The target is 2-C-methyl-D-erythritol 4-phosphate cytidylyltransferase from Bacteroidota.

Target sequence: MSTVGVILAAGSGSRTGLTIPKQFLKLGGKTVLEHSVQTFHDNKGIDEIVIVTAPEYMEQVKGLVQKNSWSKVTAILTGGKERYESSLAAVGHFSHAPETIMLFHDAARPLVSKRIIDDALKAMESFDAIDVAIPAVDTIVQCDSKGTCMTAIQDRSLLWHMQTPQGFRQKTIAEAYRIALKDARFNTTDDCGTVLRYLPEVKVGIVPGSKENIKLTYADDLSLLKFLLSKRER

Starting minibinder sequence: DAVEQLINRARIMAFIFANALEDPEGYNKMERKVEKFEESIKSGNDEETQEKLVAKVIDKIWEIYMKYARKRQ

Predicted complex (target, then binder):
Amino acid sequence: MSTVGVILAAGSGSRTGLTIPKQFLKLGGKTVLEHSVQTFHDNKGIDEIVIVTAPEYMEQVKGLVQKNSWSKVTAILTGGKERYESSLAAVGHFSHAPETIMLFHDAARPLVSKRIIDDALKAMESFDAIDVAIPAVDTIVQCDSKGTCMTAIQDRSLLWHMQTPQGFRQKTIAEAYRIALKDARFNTTDDCGTVLRYLPEVKVGIVPGSKENIKLTYADDLSLLKFLLSKRER
Amino acid sequence: DAVEQLINRARIMAFIFANALEDPEGYNKMERKVEKFEESIKSGNDEETQEKLVAKVIDKIWEIYMKYARKRQ
């Protein structure tokens, strides 16, 4: 049974306000993408890596693969404008291998750890789908559609912040998308949400993540990532 | 609308799967079929019927690419 790391790197990073796509921003002499791929490459439980990126970044990603000699990277796939389109590229690429374990990881989470990947792979022994997540610490309120009035307070003890990797057997995520793509009302934030909505009999296991496994979303996140990286290297 | 979103999704699926399976000729062929289908359904069907027909096209694209990938195995 094989395991594949799917590194999702097609996003433009528009919310950062920077001209360089966020996956190519530098942290400690390596790009954000290089940190993410290297952590998966170094993990003995990962057999193969594919990188999904936008057409305009294909040559830049190829250059990074050559530079780093990542022998586990076997393909660089074309993603799309939406995140689910990038997931579909990987799902289609592995349609010949329905039992393959696929870990989908945001390239923009450069500080994922060996422990998180190991725990995700271990959880796949008991689940057909898993999500790396951390417990919510702040009280979260539900608001009206205009964001002007509070309508409910959620039970914080039951709330978690989703991270990546998100793990699936290829056949499980494929079946979820086969159903979802025919639904005109399909609108998903991530792969686990698609499985949860379209395969209600499938349990999505939780794997504890880390507060350091942050996603580079806004420009200020880069400064925090640089700080966290400097602590780790000390 | 719903029908327009589903037709666009069929095009996206064809593009994504053709690239993932390195089948550029298949993409061009499928794109032309979706175009002809779109023209056909606009001329004679209510919206509910159009949605069901496009859903069947999406199923067909899925089946074609999943069978193609199995043959490579």

All structures and effects described here are predictions from a structural model, plausible but untested by experiment.

Would N19L/M66Q be a gain or a loss for binding to the target?

Result: A large predicted loss, so the starting design remains the reference, the best design so far. In the binder's first helix, Leu19 touches target Thr78 just as asparagine did. In its third helix, Gln66 hydrogen-bonds to target Ser95, where methionine packed. Elsewhere some contacts form, but binder Ala20 loses target Ala89 and His93, and binder Trp62 trades target Tyr177 for Leu88. The new hydrogen bonds may not pay for that disturbance.

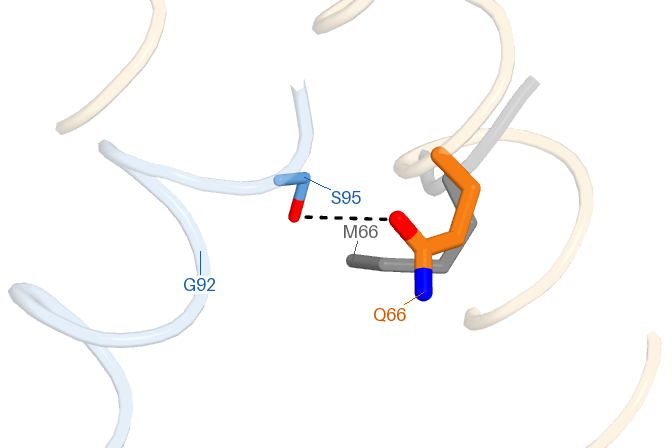
M66Q beside target Gly92 and Ser95, with the old side chain gray, the new one orange and target residues blue. These views use one predicted model apiece and draw its polar contacts as dashes; the description keeps to bonds found in a majority of the models.

Would the R9K/A20V/A55R/E63D variant hurt the binder's grip on the target?

Result: No, it is predicted to improve it, and this candidate becomes the reference. In the first helix, Lys9 keeps arginine's packing on target Leu181 and Phe186, while backbone hydrogen bonding shifts from Leu181 and Asp183 to Ala184. The bulkier Val20 gives up a backbone hydrogen bond to target His93 but extends its packing to Gly92. In the third helix, Arg55 adds a hydrogen bond to the backbone of target Lys182, beyond alanine's ability, and Asp63 makes no lasting contact. Fuller coverage may explain the gain, though no substitution can be singled out.

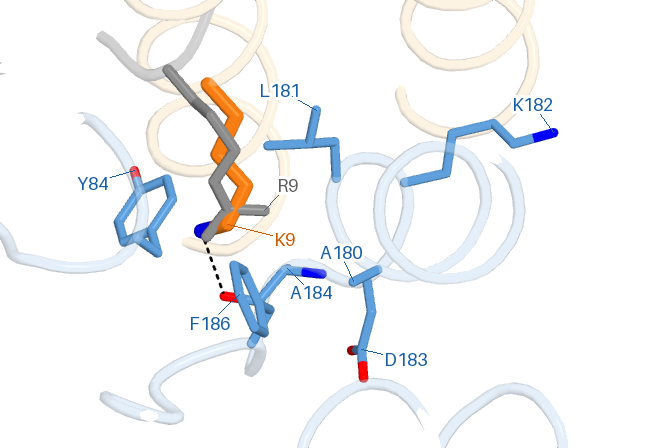
R9K with target Leu181, Asp183, Ala184, Phe186 and their neighbours.

How is the thermodynamic favourability of binding affected by V34L/Q73H?

Result: It goes up in the model, and both substitutions are carried forward. Position 34, in the binder's second helix, stays clear of the target. At the binder's tip, Gln73 had no steady partner in the reference, whereas His73 packs against target His96 and hydrogen-bonds to it. A ring that can do both plausibly secures this end, although Leu34 could help indirectly. Binder Trp62 also reaches target Leu88.

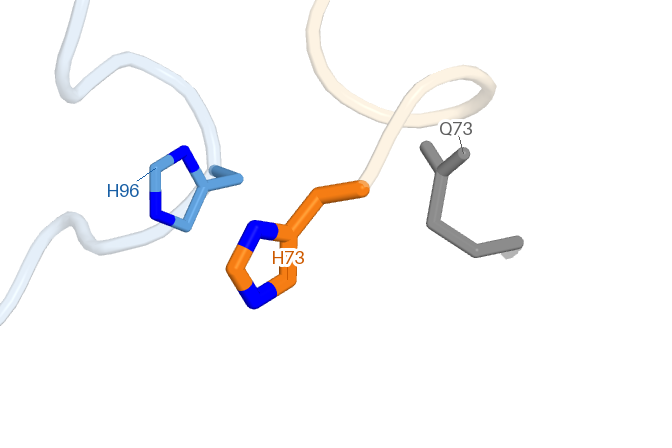
Q73H beside target His96, with the old binder laid onto the new pose.

Would N19F/M66I be a gain or a loss for binding?

Result: A predicted loss, and the reference stands. Phe19 rests on target Thr78, which asparagine only grazed, but the shorter, branched Ile66 nearly loses methionine's contact with target Ser95. New contacts from binder Asp59 and Arg70 bring no net benefit. Both candidates that change positions 19 and 66 together fare worse, leaving the responsible position unclear.

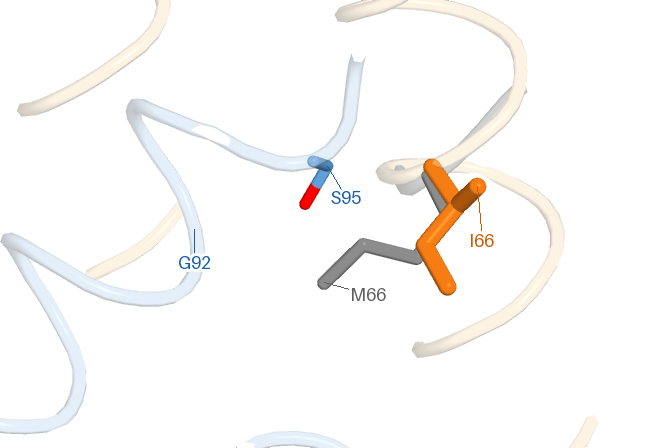
M66I near target Gly92 and Ser95.

Would R32K/R55Q weaken the binder's hold?

Result: No, binding is expected to hold about steady, and the reference is kept. Position 32, in the second helix, has no lasting target contact. Gln55 reproduces arginine's packing on target Lys182 and the hydrogen bond to its backbone. This suggests that a long polar side chain is enough here, with or without a positive charge.

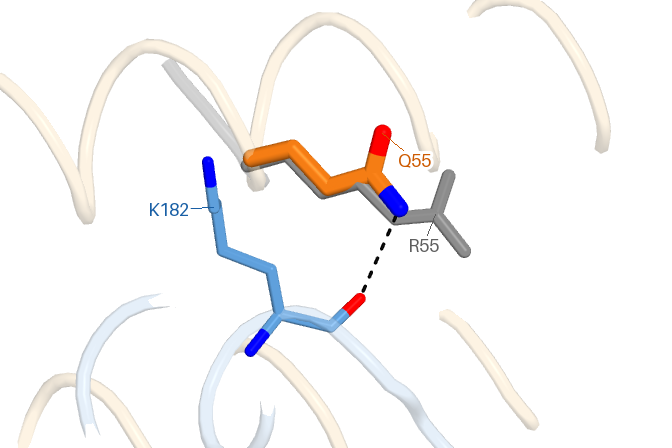
R55Q beside target Lys182.

How does F17M/R55V/W62I/D63E affect the favourability of binding?

Result: Predicted favourability falls steeply, and the candidate is dropped. The model cannot place it reliably, so only the old contacts offer clues. Phe17, in the first helix, covered target Leu88 and Gly92. Trp62, in the third, spanned target Leu88, Ala174, Tyr177, Arg178 and Leu181. Binder Arg55 bonded to target Lys182, and binder Asp63 had formed a salt bridge with target Arg178. Removing two aromatic rings from a largely nonpolar patch is a likely cause, though the other substitutions may contribute.

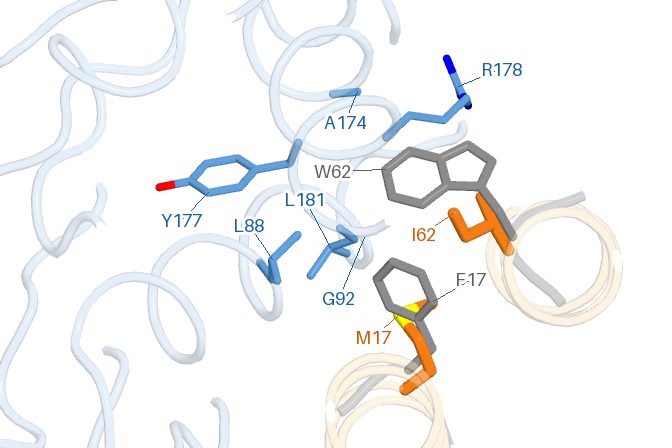
W62I and F17M with target Leu88, Gly92, Ala174, Tyr177, Arg178 and Leu181.

Would N19F/R70G be a gain or a loss?

Result: A large computed loss, so neither is kept. Phe19 again settles on target Thr78, while position 70 only brushes target Ser95 and His96 as either arginine or glycine. These contacts do not explain the drop. Glycine may loosen the end of the third helix, but every substitution tried at position 19 also appears in a poorer candidate.

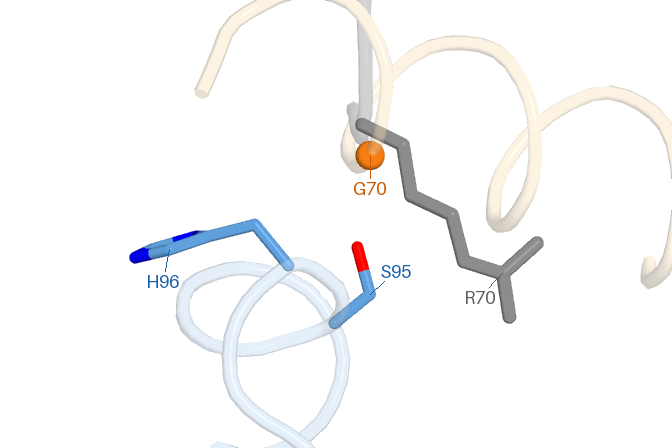
R70G near target Ser95 and His96.

Would the I12L/I58T variant hurt the binder's grip?

Result: No, predicted binding stays about level, and the reference is unchanged. Leu12, in the first helix, keeps isoleucine's contact with target Glu85 and adds Tyr84. The smaller, more polar Thr58, in the third helix, still touches target Lys182 but loses Leu181, and binder Trp62 slips off target Leu88 and Leu181. Gains and losses may cancel, or both substitutions may be mild.

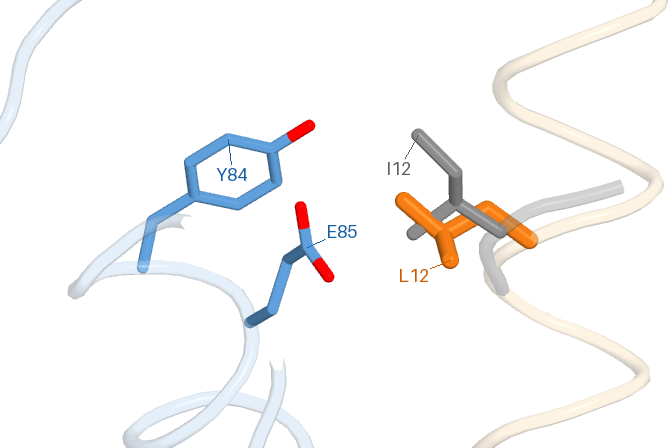
I12L beside target Tyr84 and Glu85.

How is the favourability of binding affected by K9N/Y65T/A69F/R70K?

Result: It is predicted to rise, making this the new reference. Lys9 was packing on target Leu181 and Phe186 without a steady hydrogen bond. The compact Asn9 gives up Phe186 but bonds to the backbone of Leu181 and Asp183. In the third helix, Phe69 covers target Gly92 and His93, a surface alanine hardly reached. Glycine leaves backbone exposed, which suits a flat ring. Lys70 now packs on target Ser95 and His96, while binder Met66 leaves Ser95 and Thr65 stays off the target. The benefit may come from either end of the interface.

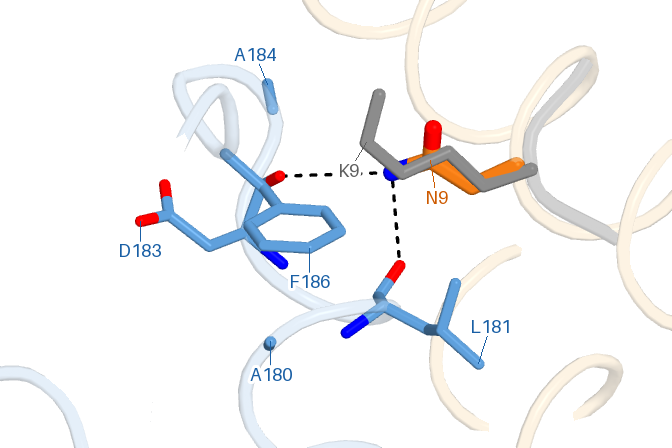
K9N with target Ala180, Leu181, Asp183, Ala184 and Phe186.

Would R55N/D59K/F69Q/K70R be a gain or a loss for binding?

Result: A large predicted loss, and the reference stays. Asp59, in the third helix, formed salt bridges with target Arg178 and Lys182. Lys59 loses these and brings positive charge near a positive patch. The short Asn55 no longer bonds to the backbone of target Lys182. Gln69 replaces ring packing with backbone hydrogen bonds to target Gly92 and His93, and Arg70 only skims target Ser95 and His96. Charge reversal is a plausible cause, but it is not isolated.

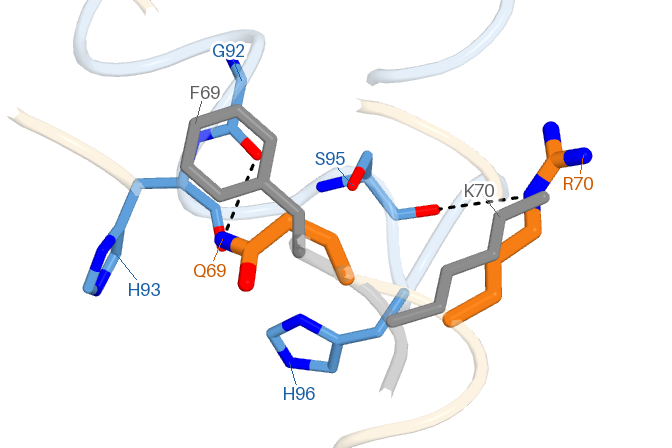
F69Q and K70R with target Gly92, His93, Ser95 and His96.

Would Q5A/I16V weaken the binder's hold?

Result: No, modelled binding is much the same, and the reference is retained. Both first-helix positions shrink yet keep their partners: Ala5 touches target Ala184, and Val16 touches target Glu85, Leu88 and Ala89. Smaller nonpolar side chains appear adequate here.

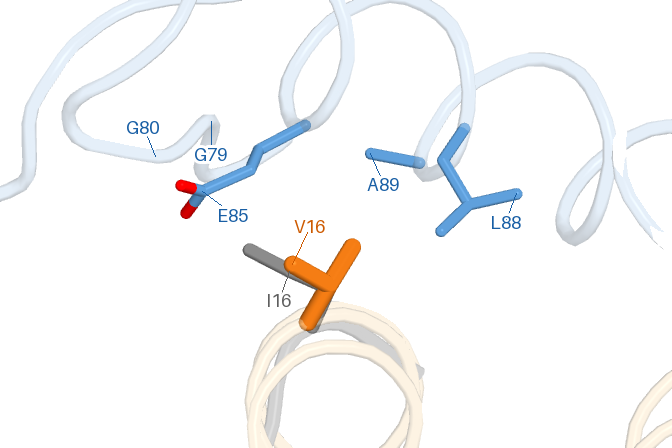
I16V with target Gly79, Gly80, Glu85, Leu88 and Ala89.

How does L6Q/H73F affect the favourability of binding?

Result: It goes down sharply in the prediction, so the pair is discarded. Leu6, early in the first helix, lay along target Lys182, Asp183 and Ala184. Gln6 bonds to the Lys182 backbone but packs only on Ala184, and binder Arg55 loses its own bond to that backbone. Phe73 still touches target His96, but its ring lacks the nitrogens needed for histidine's hydrogen bond. Both ends of the interface may therefore be loosened.

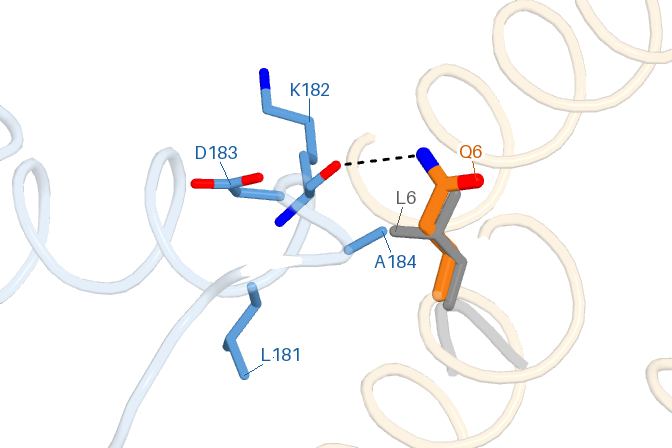
L6Q with target Leu181, Lys182, Asp183 and Ala184.

Would L6Y/W62F/F69H/K70T be a gain or a loss?

Result: A large predicted loss, leaving the reference in place. No dependable bound structure emerges. Tyr6 puts a bulky ring where leucine fitted against target Lys182 to Ala184, and Phe62 shrinks the ring spanning target Leu88 and Leu181. His69 is more polar than the phenylalanine on target Gly92, and Thr70 is shorter than the lysine reaching target His96. Any of these could contribute.

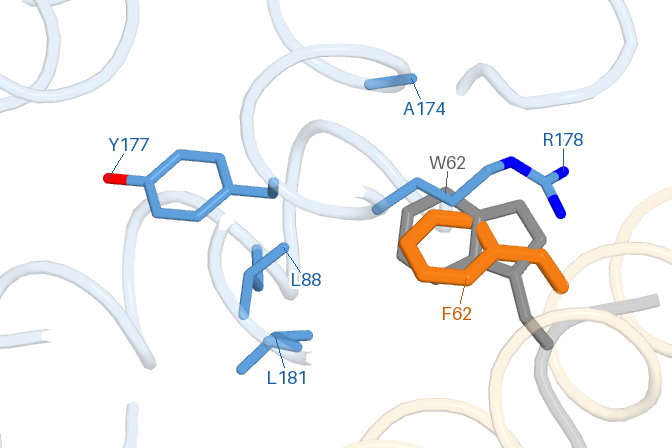
W62F with target Leu88, Ala174, Tyr177, Arg178 and Leu181.

Would the I16V/W62F/F69Q/R72Q variant hurt the binder's grip?

Result: Yes, it is expected to weaken binding greatly, and it is set aside. Phe62 keeps only target Ala174 and Arg178, and Val16 only target Leu88. Gln69 loses the contact with target Gly92 and His93. At the end of the third helix, Gln72 loses arginine's hydrogen bond to target His93. Since Val16 was tolerated earlier, the other substitutions are likelier causes.

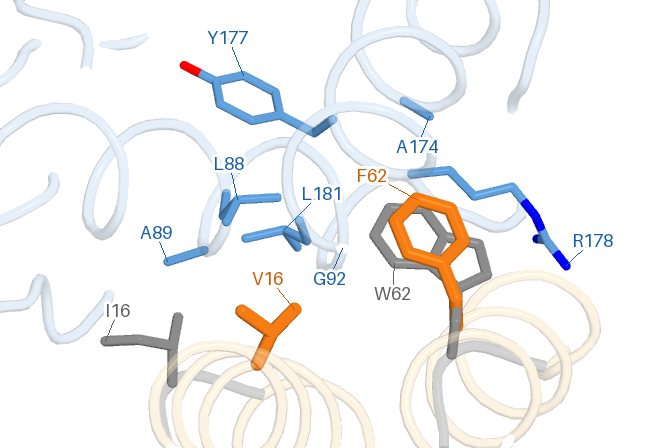
W62F and I16V with target Leu88, Ala89, Gly92, Ala174, Tyr177, Arg178 and Leu181.

How is the favourability of binding affected by I12W/D59S/F69L/R72Y?

Result: Computed favourability drops a long way, and the reference holds. Trp12 adds bulk but still touches only target Glu85. Neutral Ser59 hydrogen-bonds to target Lys182 but cannot replace aspartate's salt bridges. Leu69 keeps target Gly92, yet neither it nor Tyr72 engages target His93, and binder His73 loses its bond to target His96. Weaker charge pairing and a looser hold on the histidines could both matter.

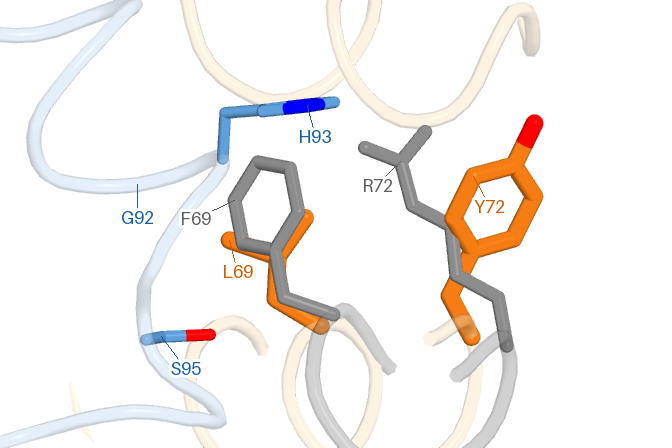
F69L and R72Y near target Gly92, His93 and Ser95.

Would A14I/I16V/K56E/W62F be a gain or a loss for binding?

Result: A predicted loss, so nothing is carried forward. Binder positions 14 and 56 have no steady target contact before or after, and Val16 keeps isoleucine's partners. Phe62 retains target Tyr177, Arg178 and Leu181 but misses Leu88 and Ala174. The smaller ring is the visible suspect, though indirect effects of Ile14 or Glu56 remain possible.

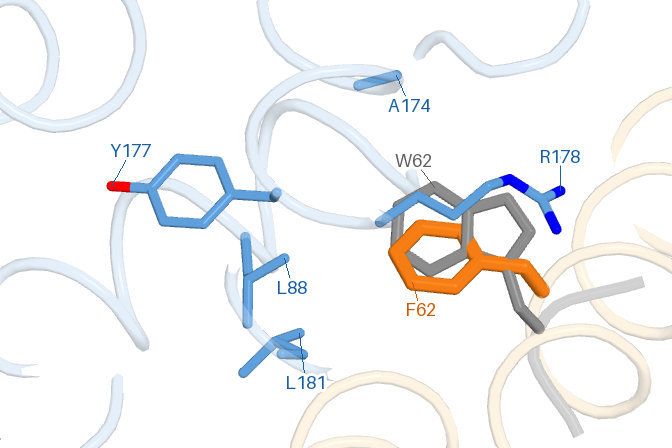
W62F among target Leu88, Ala174, Tyr177, Arg178 and Leu181.

Would F17W/W62F weaken the binder's hold?

Result: Yes, binding is predicted to weaken, and the reference stays. Trp17 keeps phenylalanine's packing on target Leu88 and Gly92 and adds a hydrogen bond to the Leu88 backbone. Phe62, however, reaches only target Ala174 and Arg178, and binder Asn9 loses its bond to target Asp183. Every candidate replacing Trp62 fares worse, which suggests its broad ring matters, although it is never changed alone.

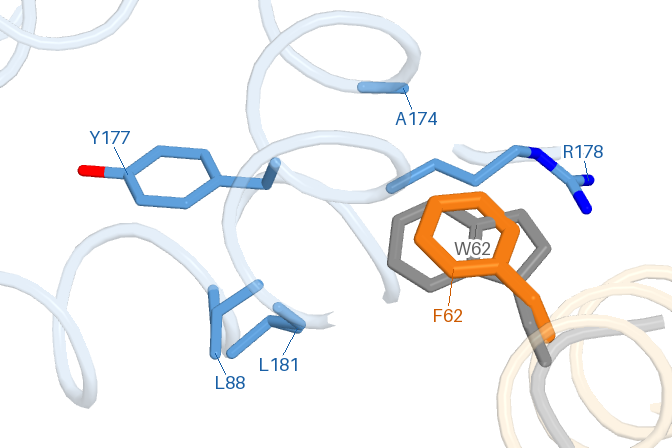
W62F shown against target Leu88, Ala174, Tyr177, Arg178 and Leu181.

The best design overall carries R9N/A20V/V34L/A55R/E63D/Y65T/A69F/R70K/Q73H. It is predicted to bind far better than the start, with a confidently modelled interface.

Final sequence: DAVEQLINNARIMAFIFANVLEDPEGYNKMERKLEKFEESIKSGNDEETQEKLVRKVIDKIWDITMKYFKKRH

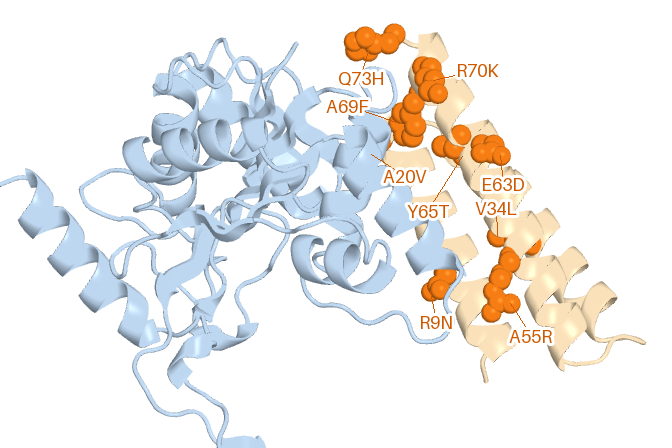
The final complex, with the target pale blue, the binder pale orange and side chains that differ from the start as orange spheres.

The predictions favour a nonpolar centre in the binder's first and third helices. Trp62 spans the patch around target Leu88, Tyr177 and Leu181, supported by binder Met13, Phe17, a branched residue at 16 and Val20. On one flank, they favour Leu6 and Asn9 against target Leu181 to Ala184, a long hydrogen-bond donor at 55 for the backbone of target Lys182, and negative Asp59 facing target Arg178 and Lys182. On the other, they favour Phe69, Lys70, Arg72 and His73 along target Gly92 to His96.

Binder positions 5, 12, 32 and 58 appear to tolerate the modest changes tried. The predictions argue against shrinking Trp62, removing the charge at 59, replacing Leu6 or Phe69, putting glycine at 70 or placing large nonpolar groups at 19, though each warning rests on substitutions made in combination.